User: The target is an archaeal YdhG-like domain-containing protein.

Target sequence: MADVVEEFLSNYPEEIRRISVELRKMARHTMPRAHEFLYYDAINYSLDDSPLKRVCYISPLEKYVTLGFLFGAQLDDQRHLLQGSGKRARHVKIKTLEETRNSGLKELVKAAWIHGADPIAKIKRNLGQHVAARGGTKPAPRSRHQRL

Starting minibinder: MTEEEFLREMRKLIPNVPREDARFFYRTARRFGEEAVEAFLRKVAEHAGDPDAGPLLHQMLYDVVEEAAAR

Predicted complex (target, then binder):
């Protein structure tokens, strides 16, 4: 087994694994350019290989799978699937394999990918402004590993 | 608090936090003062029982530093 995500999922109950696999298939098809990696016991999807640019994640749990959206509050949720009340993040709890068929999930994932760069860029500009004011920093050609 | 003390507290709250992440959280918050470090730990503690706490630690940091920067 060469796929670390499949190995990670093998540690969960079979129903949870199957839900996660279906969500993963949908995420990979919807975001073919996303960087997929394990982080905090979840499958993460990011604009590059930096965890700072994650847009969504799949977190298998004992009785359900969380499909999380780091900037879910800005997403158009016409089907009213999103839960949570935080400033930015939202999620959907998926409890059955049948629930993975709701096309609203794909719509949310697509929206997260399309719009994910905007709030990330705003956060970086705000923090960069404060860093520059304190240190006079010139713009760095720093990669996806840029830290705050 | 010191970076070492912060790392110990973070590991208690989020057992799977990578050491490098914890260092990044401390050093970023510390640039905005000791109160920002303490505010971050309080926010993490409030959410440590949630299954989504780990994935959302960066969001918690952003909230804390944005609030500190607004002062």
């Amino acid at each position: 087994m060469a796929d670390v995500v499949e190995e990670f999922l093998s540690n969960y109950p079979e129903e949870i694994r199957r839900i996660s696999v279906e969500l993963r298939k949908m995420a990979r098809h919807t975001m073919p350019r996303a960087h997929e990696f394990l982080y905090y016991d979840a499958i993460n999807y990011s604009l590059d290989d930096s965890p700072l640019k994650r847009v969504c994640y799949i977190s298998p749990l004992e009785k359900y799978v969380t499909l999380g959206f780091l900037f879910g509050a800005q997403l158009d949720d016409q089907r009213h699937l999103l839960q949570g009340s935080g400033k930015r993040a939202r999620h959907v709890k998926i409890k059955t394999l049948e629930e993975t068929r709701n096309s609203g999930l794909k719509e949310l994932v697509k929206a997260a990918w399309i719009h994910g760069a905007d709030p990330i860029a705003k956060i970086k500009r705000n923090l960069g402004q404060h860093v520059a004011a304190r240190g006079g920093t010139k713009p760095a050609p720093r990669s996806r590993h840029q830290r705050l | 608090m010191t970076e070492e003390e912060f790392l110990r507290e973070m590991r208690k709250l989020i057992p799977n936090v990578p050491r490098e992440d914890a260092r990044f959280f401390y050093r970023t918050a510390r640039r905005f003062g000791e109160e920002a470090v303490e505010a971050f730990l309080r926010k993490v503690a409030e959410h440590a029982g949630d299954p989504d706490a780990g994935p959302l630690l960066h969001q918690m940091l952003y909230d804390v530093v944005e609030e500190a920067a607004a002062r």

Expert: All structures and outcomes discussed here are computed, and none has been tested experimentally.

User: The first trial combines D21S in the binder's helix 2 with A69K in helix 4. What happens?

Expert: The pair is expected to reduce affinity sharply. D21 hydrogen bonds to the target's Y39 and Y40, while the shorter, neutral serine bonds only to Y39. K69 rests against the target's H130 as alanine does, but the salt bridge from the binder's E66 to the target's K87 disappears. Either edit could be responsible, and the starting design remains the baseline.

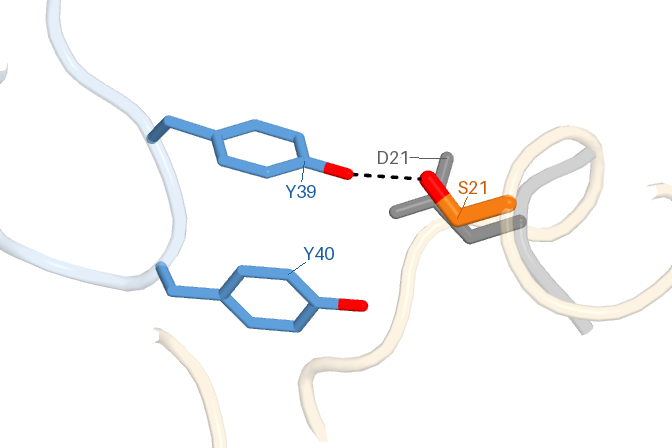
D21S beside the target's Y39 and Y40, with the old side chain gray, the new one orange and target residues blue. Each close-up shows one of several predicted models, with close polar atoms joined by dashes; the text follows the consensus of the predictions, so the two can differ.

User: What about G54F, in helix 4?

Expert: It is a predicted loss. Glycine only grazes the target's Y40. Phenylalanine packs against it, but the binder shifts and its N16 loses a hydrogen bond to the target's D41. The ring may need more room than the original pose allows.

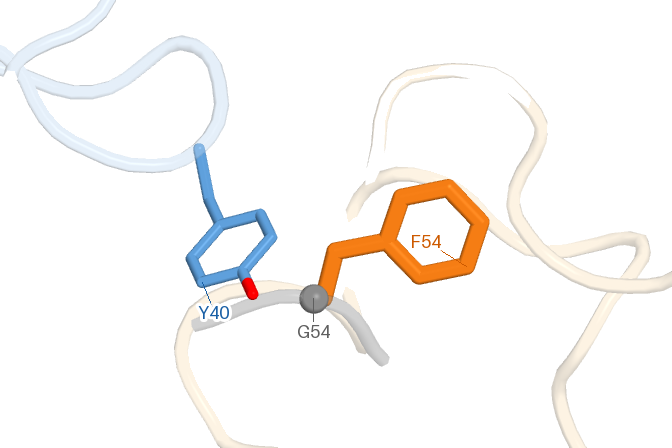
G54F with the target's Y40.

User: And D21A with R31K, both in helix 2?

Expert: The modelled interface deteriorates. Alanine cannot supply aspartate's hydrogen bonds to the target's Y39 and Y40. K31 sits more closely against the target's V131 than arginine does, so the missing bonds are the likelier cause, though this trial cannot separate the edits.

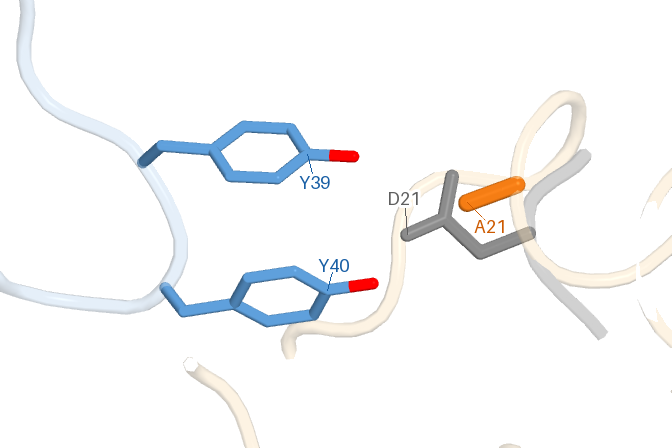
D21A near the target's Y39 and Y40.

User: How does Q59K in helix 4 fare?

Expert: It is predicted to destabilize the complex severely. Q59 hydrogen bonds to the backbone of the target's L70 and lies against L70 and R88. With lysine, no reliable binding arrangement emerges, perhaps because it replaces a well-placed amide with a positive charge beside that arginine.

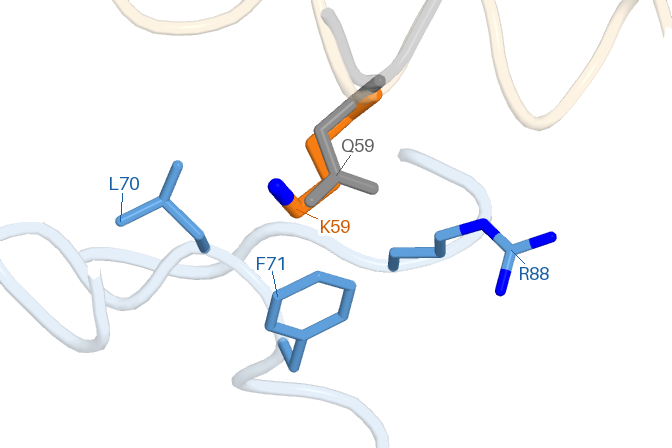
Q59K among the target's L70, F71 and R88.

User: What does F24V do in helix 2?

Expert: It is predicted to be neutral. Neither side chain makes consistent contact with the target, which probably explains why shrinking it matters little. The baseline keeps F24.

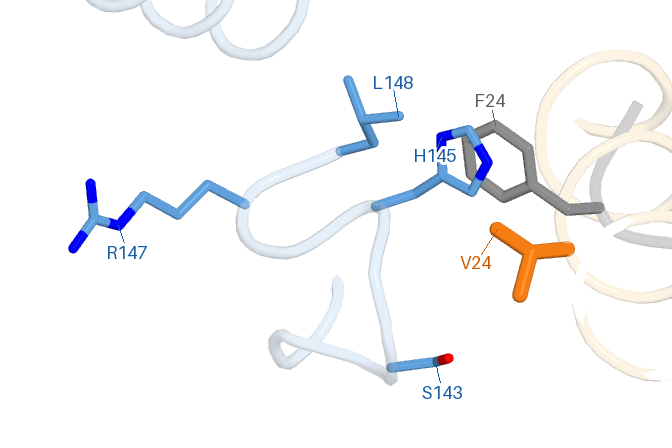
F24V with the target's S143, H145, R147 and L148.

User: Suppose P18I, in a binder loop, comes with D52Q in helix 4?

Expert: Together they are expected to enhance affinity. P18 packs against the target's Y40; isoleucine covers Y39 too and forms a backbone hydrogen bond to Y40, possibly using the NH that proline lacks. Q52 retains aspartate's hydrogen bond to the target's Y57 and reaches its T66. The pose adjusts, and the binder's H58 now hydrogen bonds to the target's Y39. Neither edit can take sole credit, and both enter the baseline.

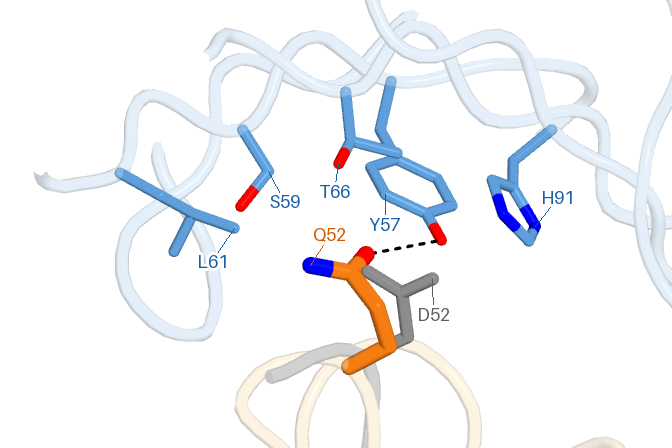
D52Q among the target's Y57, S59, L61, T66 and H91.

User: What follows from L56M in helix 4?

Expert: Affinity is expected to fall. Methionine meets the target's A89 just as leucine does, so the local contact explains little. The binder's H58 does trade its hydrogen bond to the target's Y39 for simple packing, which may contribute.

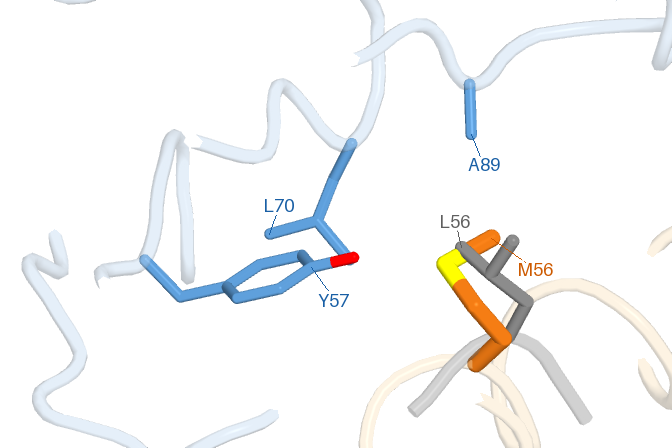
L56M near the target's Y57, L70 and A89.

User: How about G54I and E66Y, both in helix 4?

Expert: They bring a large predicted loss. Uncharged tyrosine gives up glutamate's salt bridges to the target's K87 and R88. Isoleucine presses against the target's Y40, and the binder moves, separating its Q52 from the target's Y57 and T66. Both lost charge pairing and added bulk are plausible causes.

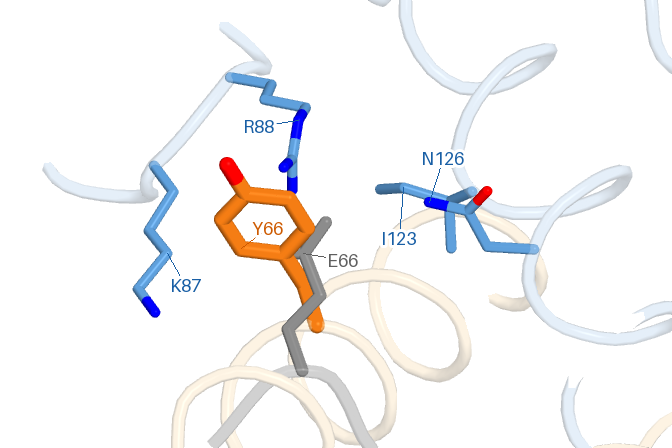
E66Y with the target's K87, R88, I123 and N126.

User: What if D21E is paired with E66Q?

Expert: The modelled interface deteriorates badly, with no dependable placement of the binder. Glutamate lengthens the side chain that bonds to the target's Y39 and Y40, while glutamine removes the charge that pairs with its K87 and R88. Either might be enough to upset the fit.

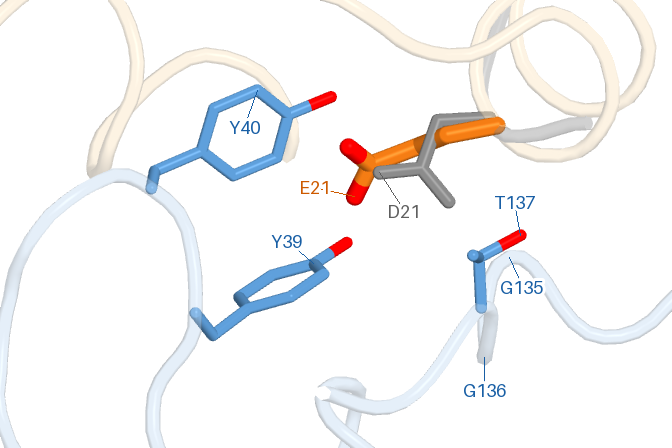
D21E overlaid on the earlier pose, with the target's Y39, Y40, G135, G136 and T137.

User: And L57N, in the binder's helix 4?

Expert: It is predicted to be strongly deleterious. Leucine lies against the target's Y40, and with asparagine the binder has no convincing position. A smaller, polar side chain is probably a poor partner for that aromatic ring.

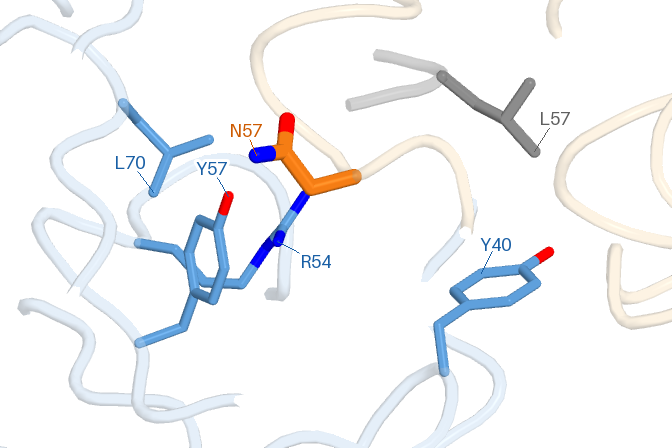
L57N superimposed on the earlier pose, with the target's Y40, R54, Y57 and L70.

User: What comes of D21V with F24L?

Expert: This combination is expected to reduce affinity greatly. Valine cannot make aspartate's hydrogen bonds to the target's Y39 and Y40. F24, which in this baseline touches the target's L52 and R134, becomes a leucine against its P51 and L52. As the pose shifts, the binder's I18 leaves Y40 and its R31 approaches the target's like-charged K124. The new nonpolar contacts apparently cannot compensate.

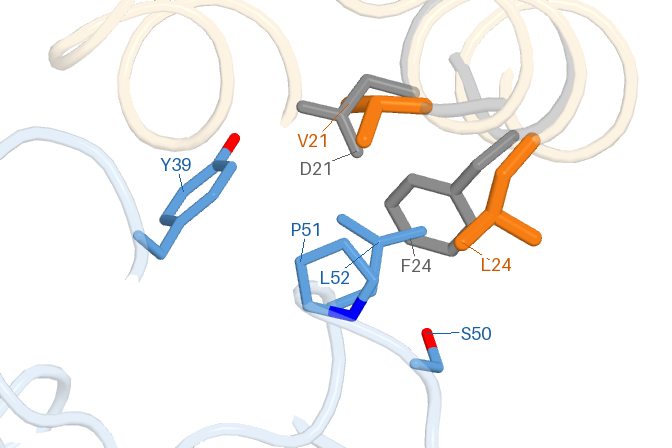
F24L and D21V with the target's Y39, S50, P51 and L52, the old binder overlaid on the new pose.

User: How does E66D turn out?

Expert: The modelled interface improves. The shorter aspartate keeps the salt bridge to the target's R88 but lets go of K87. The binder resettles, its R31 meeting the target's V131 and its Q52 hydrogen bonding to the target's S59. The benefit may come from that repositioning with the negative charge preserved. D66 joins the baseline.

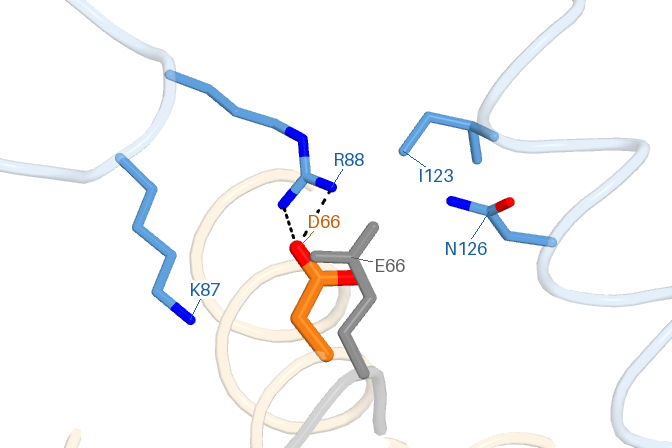
E66D beside the target's K87, R88, I123 and N126.

User: What is the effect of D21N?

Expert: It is predicted to destabilize the complex markedly. Asparagine still hydrogen bonds to the target's Y39 and Y40, so the contacts hardly account for this. Since the two residues are similar in shape, the charge may matter: a carboxylate generally accepts stronger hydrogen bonds than an amide.

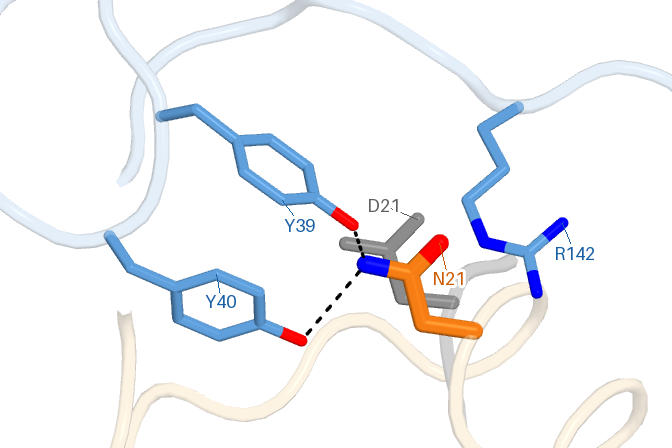
D21N with the target's Y39, Y40 and R142.

User: And R31M?

Expert: Expected affinity is about the same. Methionine retains arginine's contact with the target's V131, reaches K138 and P139, and makes a backbone hydrogen bond to R134. These additions bring no clear advantage, suggesting a tolerant position, and R31 stays.

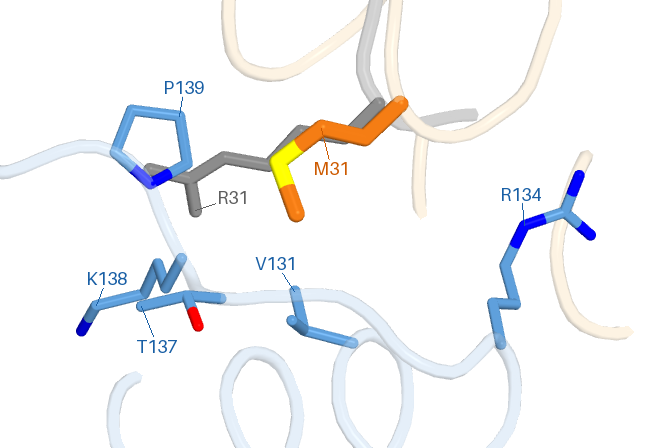
R31M among the target's V131, R134, T137, K138 and P139.

User: What happens with Q52K?

Expert: The edit is predicted to be deleterious. Glutamine hydrogen bonds to the target's Y57 and S59 and packs against its T66. Lysine instead reaches the target's L61 and Y64, and the pose changes. An amide, able to both donate and accept hydrogen bonds, may suit this hydroxyl-rich strand surface better.

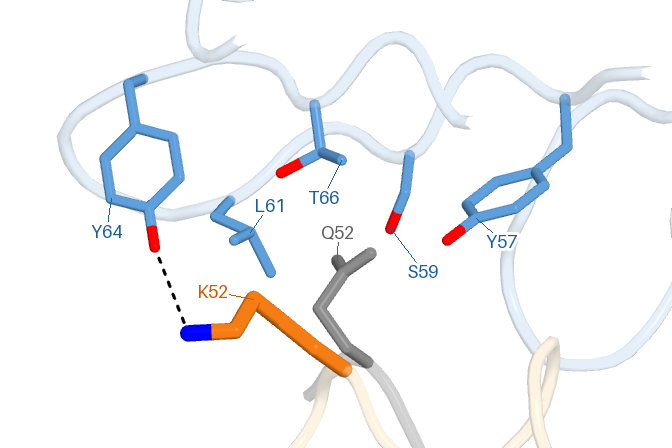
Q52K with the target's Y57, S59, L61, Y64 and T66.

User: How do G54D and L56N fare together?

Expert: The result is a steep predicted loss, without a trustworthy bound pose. G54 only skims the target's Y40, and L56 lightly brushes its Y57, L70 and A89. Polar groups may be costly to bury there, or position 54 may again lack room; the trial cannot tell which.

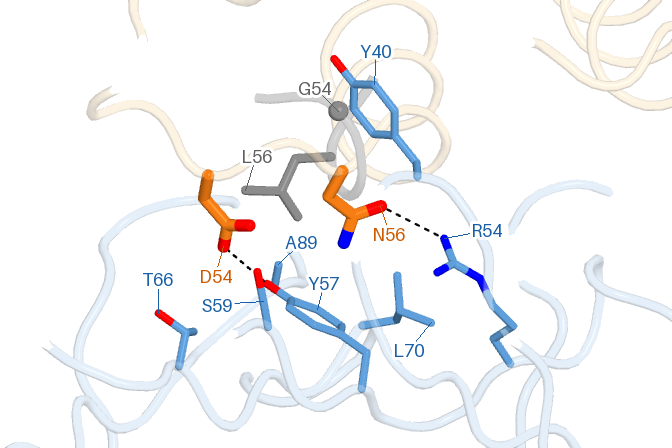
L56N and G54D near the target's Y40, R54, Y57, S59, T66, L70 and A89.

User: What about P55V, in helix 4?

Expert: It is predicted to stabilize the complex. Valine keeps proline's backbone hydrogen bond to the target's R54 and its packing against Y57, while losing close contact with Y40. The contacts do not explain the gain, though removing proline might let the helix sit more comfortably. V55 is carried into the baseline.

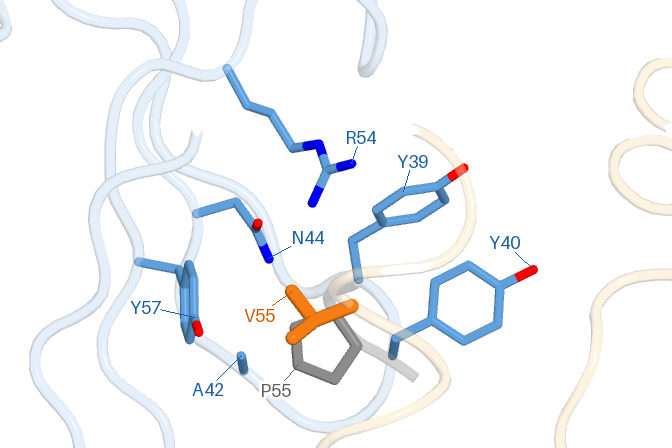
P55V among the target's Y39, Y40, A42, N44, R54 and Y57.

User: How does Y62L in helix 4 do?

Expert: Affinity is expected to drop substantially. Y62 packs against the target's R88 and I123 and makes a backbone hydrogen bond to R88. With leucine, the binder cannot be placed with confidence. The site probably needs the reach and flat face of an aromatic ring.

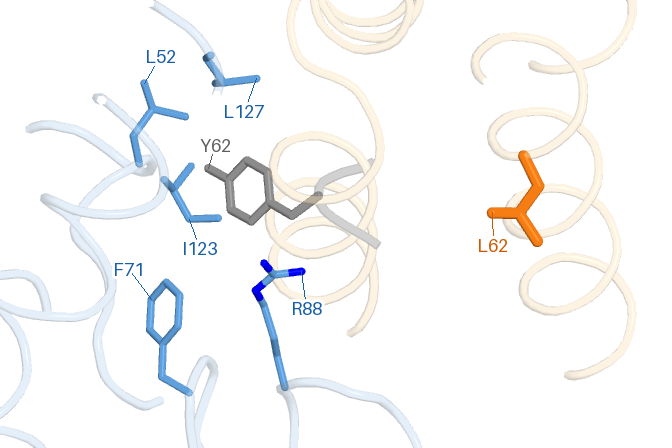
Y62L laid onto the earlier pose, with the target's L52, F71, R88, I123 and L127.

User: And F24Y together with Y62F?

Expert: The modelled interface is about as good as before. Position 24 touches the target only lightly with either ring. F62 lacks the hydrogen bond to the target's R88 but still packs against R88 and I123, adding L52 and F71. This suggests the ring matters more than its hydroxyl, although F24Y could mask a small effect. The baseline is unchanged.

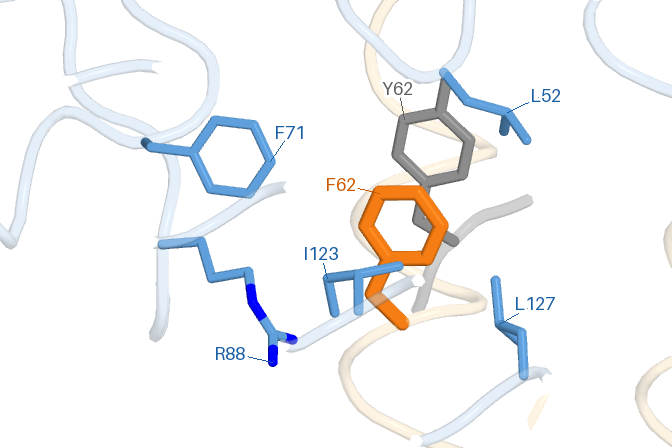
Y62F among the target's L52, F71, R88, I123 and L127.

User: Which design is best overall?

Expert: The one carrying P18I, D52Q, P55V and E66D. It has a confidently modelled interface and a large predicted gain over the start.

Final sequence: MTEEEFLREMRKLIPNVIREDARFFYRTARRFGEEAVEAFLRKVAEHAGDPQAGVLLHQMLYDVVDEAAAR

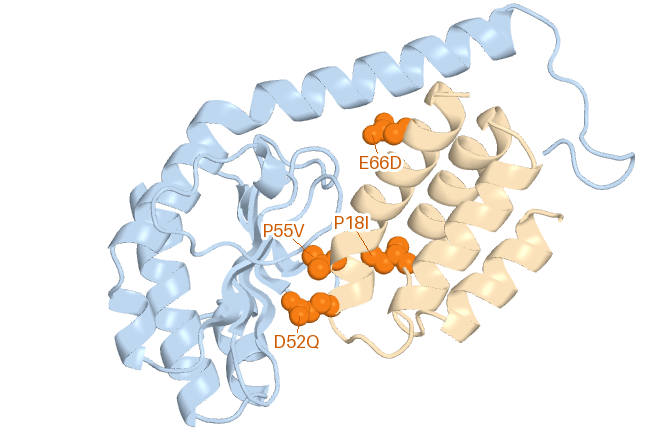
The final complex, with the target pale blue, the binder pale orange and side chains that differ from the start as orange spheres.

User: What does this target want from a binder?

Expert: Around the target's Y39 and Y40, the predictions favor aspartate at binder position 21, where even asparagine fares poorly, and hydrophobic leucine at 57. Isoleucine at 18 also appears to suit this patch, though its predicted benefit is shared with glutamine at 52.

Along helix 4, they favor that glutamine facing the target's S59 and T66, valine at 55 and leucine at 56 against the target's Y57, and glutamine at 59 bonding to the backbone of the target's L70. Near the target's R88, they favor an aromatic ring at binder position 62 and a negative charge at 66, preferably aspartate. Binder positions 24 and 31 look more forgiving.

The predictions argue against lysine at 52 or 59, methionine at 56, asparagine at 57, leucine at 62 and a bulky replacement for G54. Losing the charge at 66 also looks risky, although it is only tried alongside other edits.